Recognition of a hydrophobic patch on bacteriophage N4 adsorption protein B

A hydrophobic patch bordered by charged residues poses a double problem: a binder must cover the nonpolar surface while leaving the charges paired or hydrated. The Aeoliella protein annotated as bacteriophage N4 adsorption protein B presented such a site to a 63-residue minibinder. All structures and outcomes here were computed, not measured.

Target sequence (possibly one domain): MEFGFYLYQRGIITSEQLVEAQMLQSDSKLPLGVLAMESGKLDVRDVLSILRVQSDLPQDRFGDIAVELGLMTRRDLAELLLEQSDRRRRITECLVELDFMTQQQVDEELAAFRRDRERRGSGRVQRVVKKGSTPAEILQQAATR

Starting binder: PSKKERRKEALDRFRYALDLIEKIEEEAEKKGGDDKRARRIAIELLKLVFKLYKFFFGDDDDQ

Predicted complex (target, then binder):
């Protein structure tokens, strides 16, 4: 279960707050062209060339165009995509910036979330089957852990 | 104006922005200039271009 959804299920944030934080997270994603220039894989001219092709082919992805033009390799693209993912703002950072949670609240809830996952992963809870239960009730009880 | 005409106008503005950034880069190169500052300016302008592209074309682009 993802932490943002956990906070929503716990009633700590509303669905509207979760969506707004997810939108901020999406808006903060660094473009591949920027990361490519920072890493030295592309210069400004390379990025401009790719963007001109993309303006004619707006359905094509920036990285795919860059590879097709021979300006970077598939390995370069994979490294940039990993960097983009690593540098993406966390949902928790967005929640704090929007004042939906304090950093202290995030730290406390994250610790509780990790403990809850560890308890589920390390502790196996045997299902209690009521006397006279139907097969449907047994399956329902088994699905609720 | 139609959706096709609005999309064409957005593409034209996008291309104009690219032309402007290219001209800035060329002028900085001619001065033998501070590549670091020109690169920073170009990067910040390209960030704006990427933002405009997202707004006009609405693509959920992983790249």

The binder's first helix laid L18 against target L48, L51 and R52, and paired acidic side chains with target R45 and R52. Its second helix set F50 among target P31, G33, V34, V47, L51 and F62. Each trial made replacements in the baseline, the best binder so far.

Trial 1. L18->I/E29->K was predicted to weaken binding, and no reliable bound arrangement emerged. Binder L18 had rested on target L48, L51 and R52, while E29 had formed a salt bridge with target R45. Lysine would face a like charge there, a plausible cost, although the two replacements were not separated.

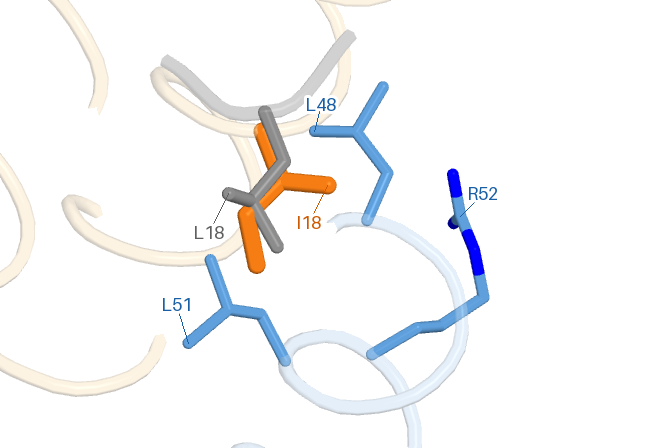
L18->I near target L48, L51 and R52, with the old side chain in gray, the new in orange and target residues in blue. Dashes in these pictures mark polar contacts in a single prediction; a bond that most other predictions lack is treated as absent in the text.

Trial 2. R39->L/Y53->F left predicted binding essentially unchanged, and the baseline stayed. Binder position 39 had no persistent target contact in either form. F53 still lay against target Q54 and P58 but lacked the tyrosine's hydrogen bond to the P58 backbone, which suggested that the hydroxyl was dispensable.

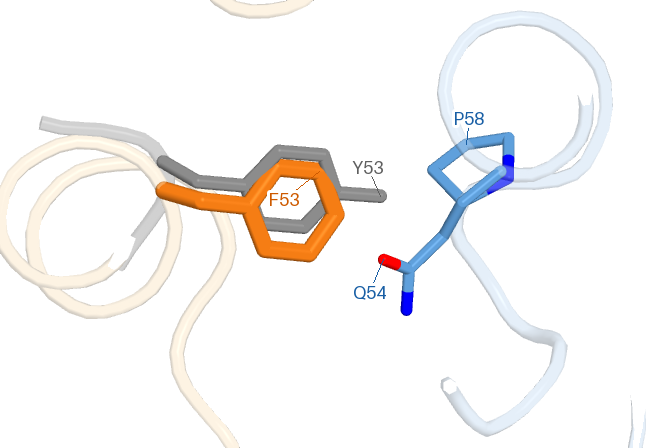
Y53->F beside target Q54 and P58.

Trial 3. L11->F/E22->Q underperformed in silico, and its placement on the target was uncertain. Binder L11 had touched target S55, and E22 had lain against target L48 while pairing with R52. Glutamine cannot form that salt bridge and phenylalanine needs more room, so either might have been responsible.

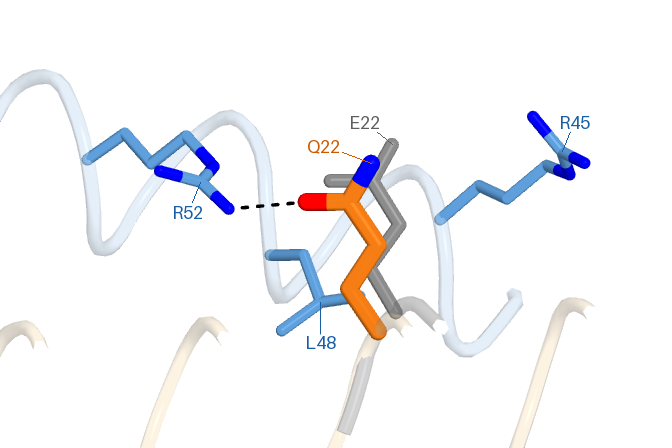
E22->Q with target R45, L48 and R52.

Trial 4. E26->D/D61->Y was predicted to stabilize the complex and became the baseline. Binder E26 had only grazed target R45, whereas the shorter D26 formed a salt bridge with it. In the binder's tail, Y61 exchanged a backbone hydrogen bond to target K29 for bonds to Q54 and F62, and rested on Q59. Binder F57 also settled against target P58. Either region could have supplied the gain.

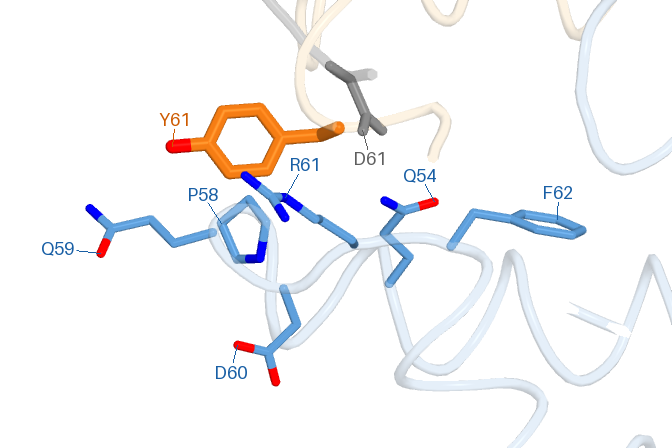
D61->Y with target Q54, P58, Q59, D60, R61 and F62.

Trial 5. L18->Q/F50->N/D59->T was predicted to weaken binding greatly, leaving no dependable model of the complex. Binder L18 and F50 had both covered hydrophobic target surface, including L51, and D59 had hydrogen-bonded to target S26 and K29. Polar amides are costly to bury among hydrocarbons, making the first two replacements the likelier causes.

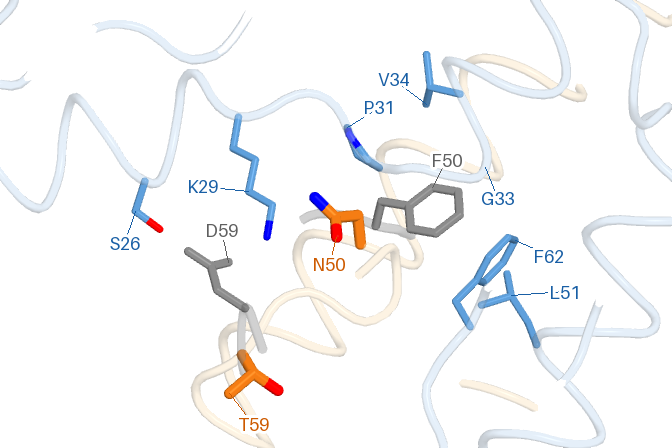
F50->N and D59->T, laid onto the earlier design's pose, with target S26, K29, P31, G33, V34, L51 and F62.

Trial 6. I21->V/E22->M fell far below the baseline in silico and could not be positioned with confidence. Binder I21 and E22 had both contacted target L48, and E22 by now bridged target R45 and R52. Valine shortened one side chain and methionine removed the other's charge. As in trial 3, a setback accompanied loss of this carboxylate.

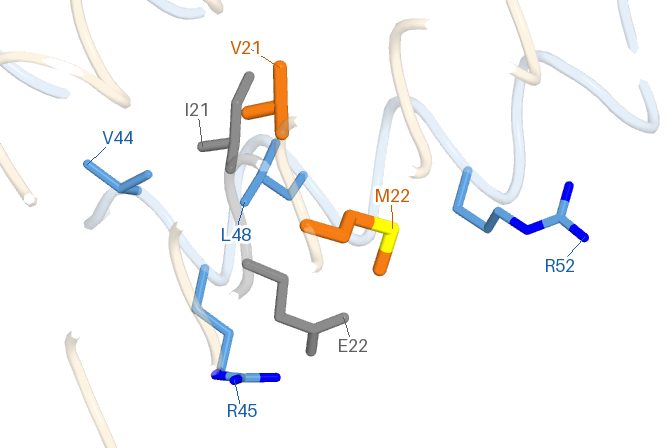
E22->M and I21->V with target V44, R45, L48 and R52.

Trial 7. R39->K/F50->Y was predicted to destabilize the complex. Binder K39 gained packing and a hydrogen bond with target M37. Y50, however, kept only target P31, V34 and L51, losing G33, V47 and F62. The added hydroxyl may have kept the ring from seating in this nonpolar pocket.

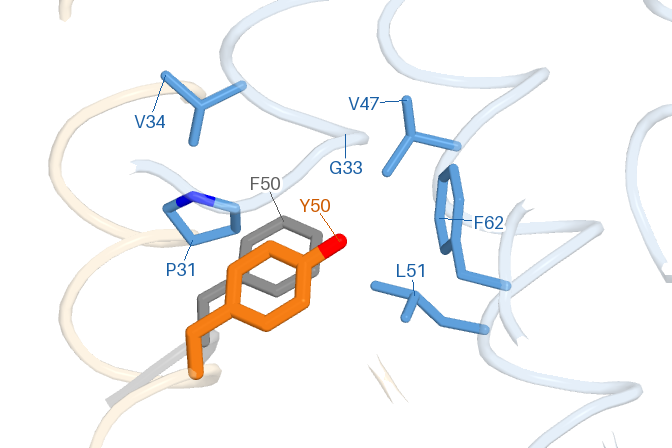
F50->Y among target P31, G33, V34, V47, L51 and F62.

Trial 8. L18->D/Y61->N brought a large predicted loss of binding, with no trustworthy bound structure. Aspartate put a charge where binder L18 had covered target L48 and L51, presumably at a heavy cost in desolvation. Asparagine also removed the tail ring that had rested on target Q59, and its share of the loss was unknown.

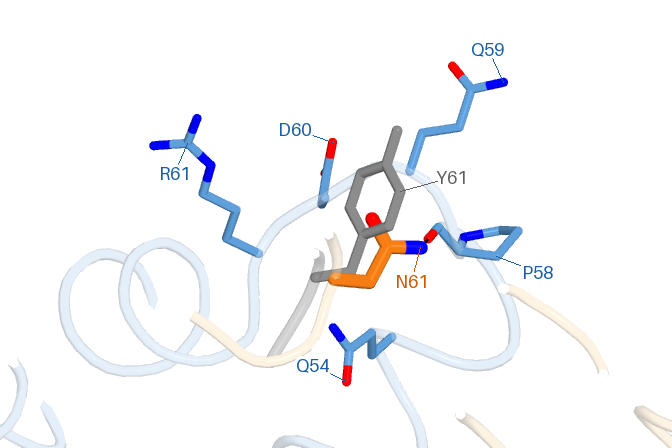
Y61->N with target Q54, P58, Q59, D60 and R61.

Trial 9. E25->D/Y53->I underperformed the baseline in silico. Binder D25 stayed against target V44 and added a salt bridge to R45. I53 lost the tyrosine's contacts with target Q54 and scarcely reached L51, while binder A42 and F57 left target V44 and P58, respectively. The extra ion pair apparently did not offset the other changes.

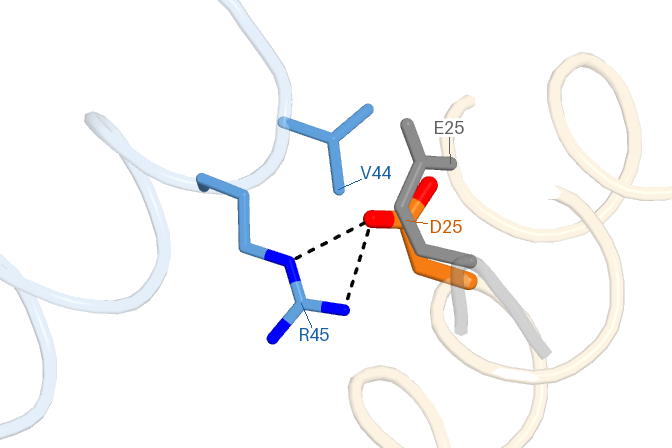
E25->D beside target V44 and R45.

Trial 10. E25->M/D62->S was predicted to strengthen binding, and both replacements were carried forward. Binder M25 lay against target V44 as glutamate had, but offered the valine a nonpolar partner. S62 gave up the aspartate's contact with target P31 and its hydrogen bonds to L32 and Q84. Since contacts were lost rather than gained, the better match at V44 was only a plausible explanation.

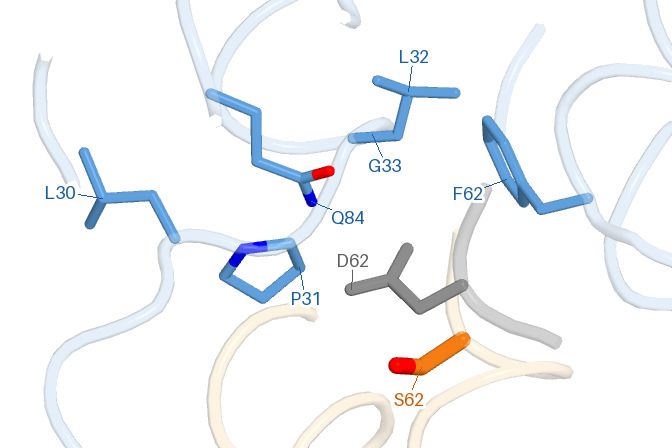
D62->S with target L30, P31, L32, G33, F62 and Q84.

Trial 11. L18->I/L46->Y/F50->Y was predicted to destabilize the complex severely. Binder I18 lost target L48. Y46 spread beyond the leucine's partners, target M37 and V47, onto P31, G33, V34 and L51, while Y50 retained only P31. The larger residue at 46 seemed to have taken over the pocket without adequately replacing phenylalanine.

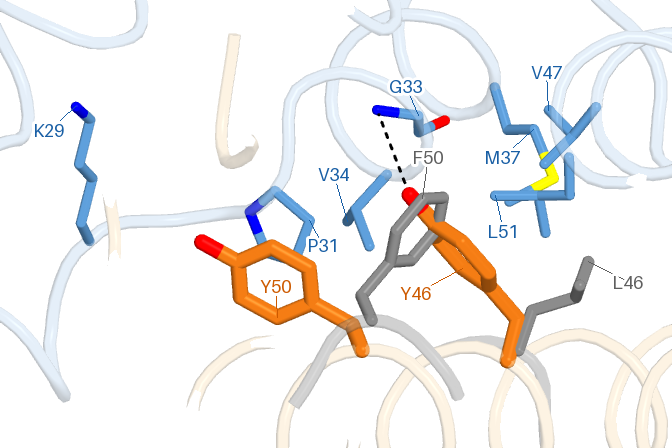
L46->Y and F50->Y with target K29, P31, G33, V34, M37, V47 and L51.

Trial 12. R39->K/A42->G/F50->Y weakened predicted binding. Binder K39 reached target V44, but G42, lacking alanine's methyl group, hardly met that residue. Glycine also tends to loosen a helix. Y50 held only target P31 and L51, again suggesting a poorly seated ring.

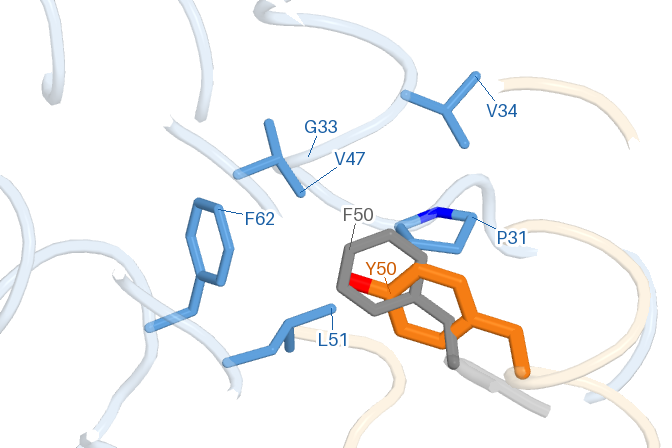
F50->Y at the pocket of target P31, G33, V34, V47, L51 and F62.

Trial 13. R39->K/F50->Y, now made on the newer baseline, underperformed in silico once more, so the glycine of trial 12 was not needed for a loss. Binder K39 only brushed target V44, while Y50 lost target G33, V47 and F62, and binder F57 left target P58. With position 39 so peripheral, the tyrosine was the likelier cause.

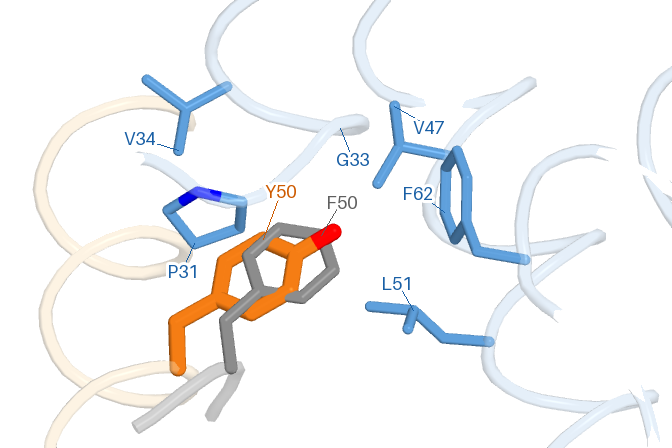
F50->Y shown with target P31, G33, V34, V47, L51 and F62.

Trial 14. K47->R/F50->L/F57->L was predicted to weaken binding. Binder R47 traded contact with target V34 for a salt bridge to E38. L50 kept the pocket contacts except target F62, and L57 no longer held target P58. Leucine preserved the nonpolar character of both positions but perhaps lacked the reach and flat face of a ring.

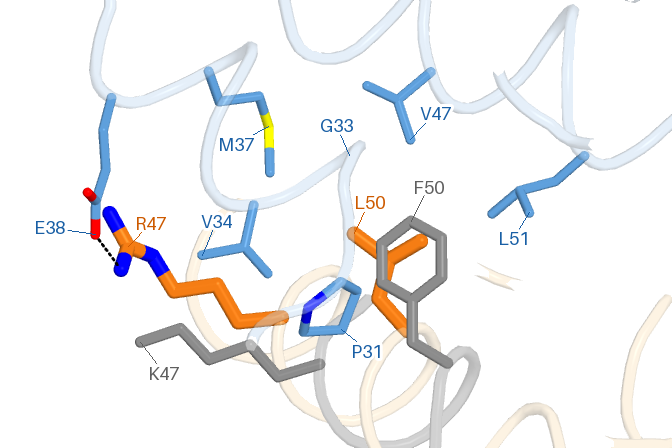
F50->L and K47->R with target P31, G33, V34, M37, E38, V47 and L51.

Trial 15. R15->H/M25->Q/Y61->H gave a complex predicted to be less stable. Binder H15 kept a hydrogen bond to target S55 but lost arginine's bond to the S55 backbone and its salt bridge with D56. Q25 made only glancing contact with target V44, and H61 moved from target Q54 and Q59 to K29. Any of these changes could have contributed.

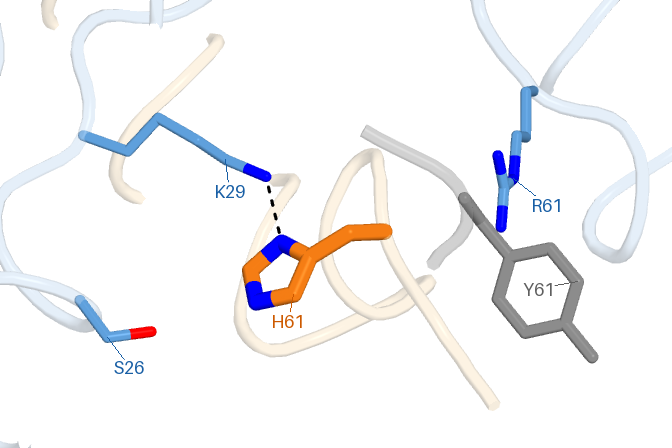
Y61->H with target S26, K29 and R61, the old binder laid onto the new pose.

Trial 16. L18->I/Y53->S/Y61->Q roughly matched the baseline in silico and was not adopted. Binder I18 lost target L48, and S53 let go of target Q54 and P58. Q61 kept contact with target Q54 and Q59 and added a backbone hydrogen bond with F62. Unless that compensated, isoleucine at 18 was tolerable and neither tyrosine was essential.

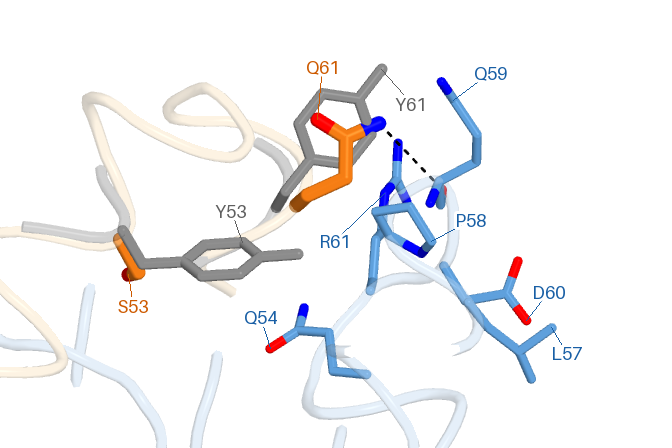
Y61->Q and Y53->S with target Q54, L57, P58, Q59, D60 and R61.

Trial 17. D35->P/I43->V/Y61->R outperformed the baseline in silico and replaced it. Binder position 35 remained off the interface, V43 met target M37 as isoleucine had, and binder R61 gave up the tyrosine's contacts with target Q54 and Q59. These contacts did not explain the gain. Proline near the start of the second helix may have steadied the binder itself.

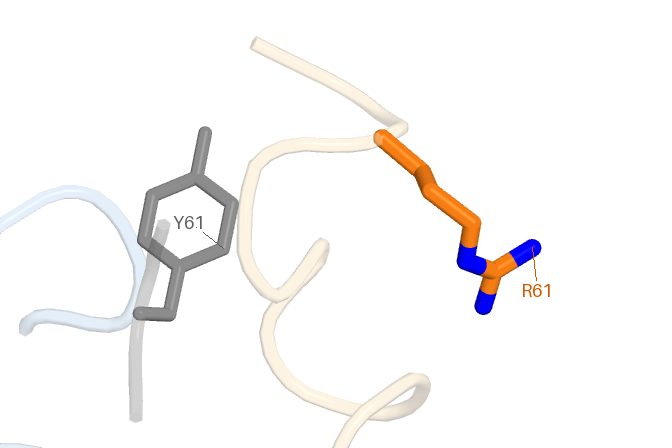
Y61->R, with the old binder laid onto the new pose and no target residue close enough to be drawn.

Trial 18. L18->I/F50->Y was predicted to weaken binding sharply. Binder I18 lost target L48, and Y50 kept only target P31 and L51. Binder E22 also lost its salt bridge to target R45, and F57 left target S55 and P58. Given trial 16, the tyrosine was the stronger suspect, although isoleucine may have compounded the damage.

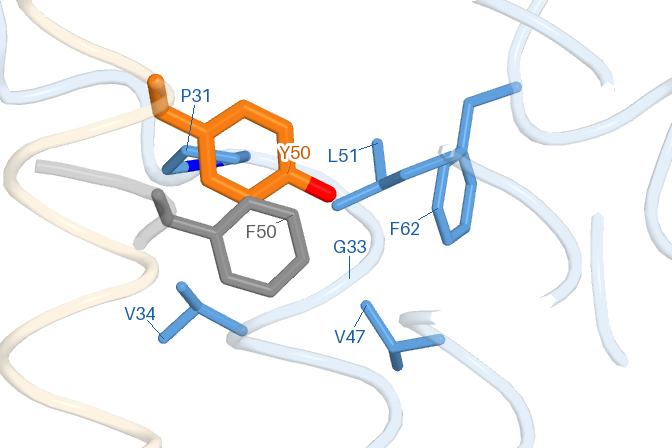
F50->Y beside target P31, G33, V34, V47, L51 and F62.

The best design was that of trial 17, carrying E25->M/E26->D/D35->P/I43->V/D61->R/D62->S relative to the start. It far outperformed the starting binder in silico, and its interface was modelled with confidence.

Final binder: PSKKERRKEALDRFRYALDLIEKIMDEAEKKGGDPKRARRIAVELLKLVFKLYKFFFGDDRSQ

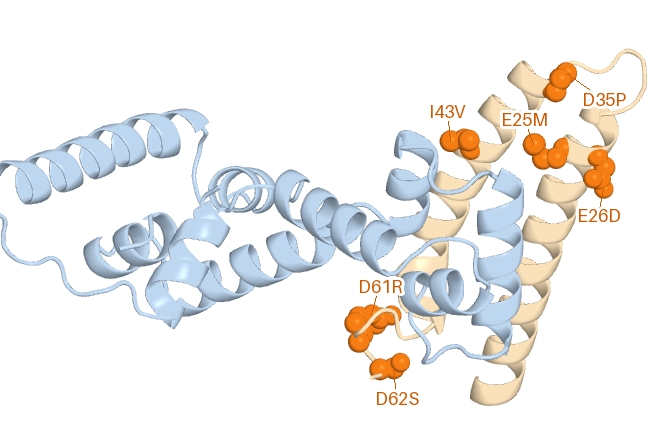
The final complex, with the target in pale blue, the binder in pale orange and side chains that differ from the start as orange spheres.

The predictions favored a nonpolar center, although replacements always came in combination and individual roles remained inferences. Binder position 50 was best served by phenylalanine, filling the pocket of target P31, G33, V34, V47, L51 and F62. Position 18 suited a hydrophobic side chain, preferably leucine, over target L48 and L51. Around these, binder F14, I21, M25, A42, V43, L46 and F57 extended the packing.

At the rim, the favored designs answered target R45 and R52 with carboxylates at binder positions 19, 22, 26 and 29, and met target S55 and D56 with binder R15. Binder positions 53 and 61 appeared more permissive. The predictions argued against tyrosine or a smaller residue at 50, polar side chains at 18, and loss of the negative charge at 22 or 29. New contacts at the edge did not rescue designs with a disturbed hydrophobic center.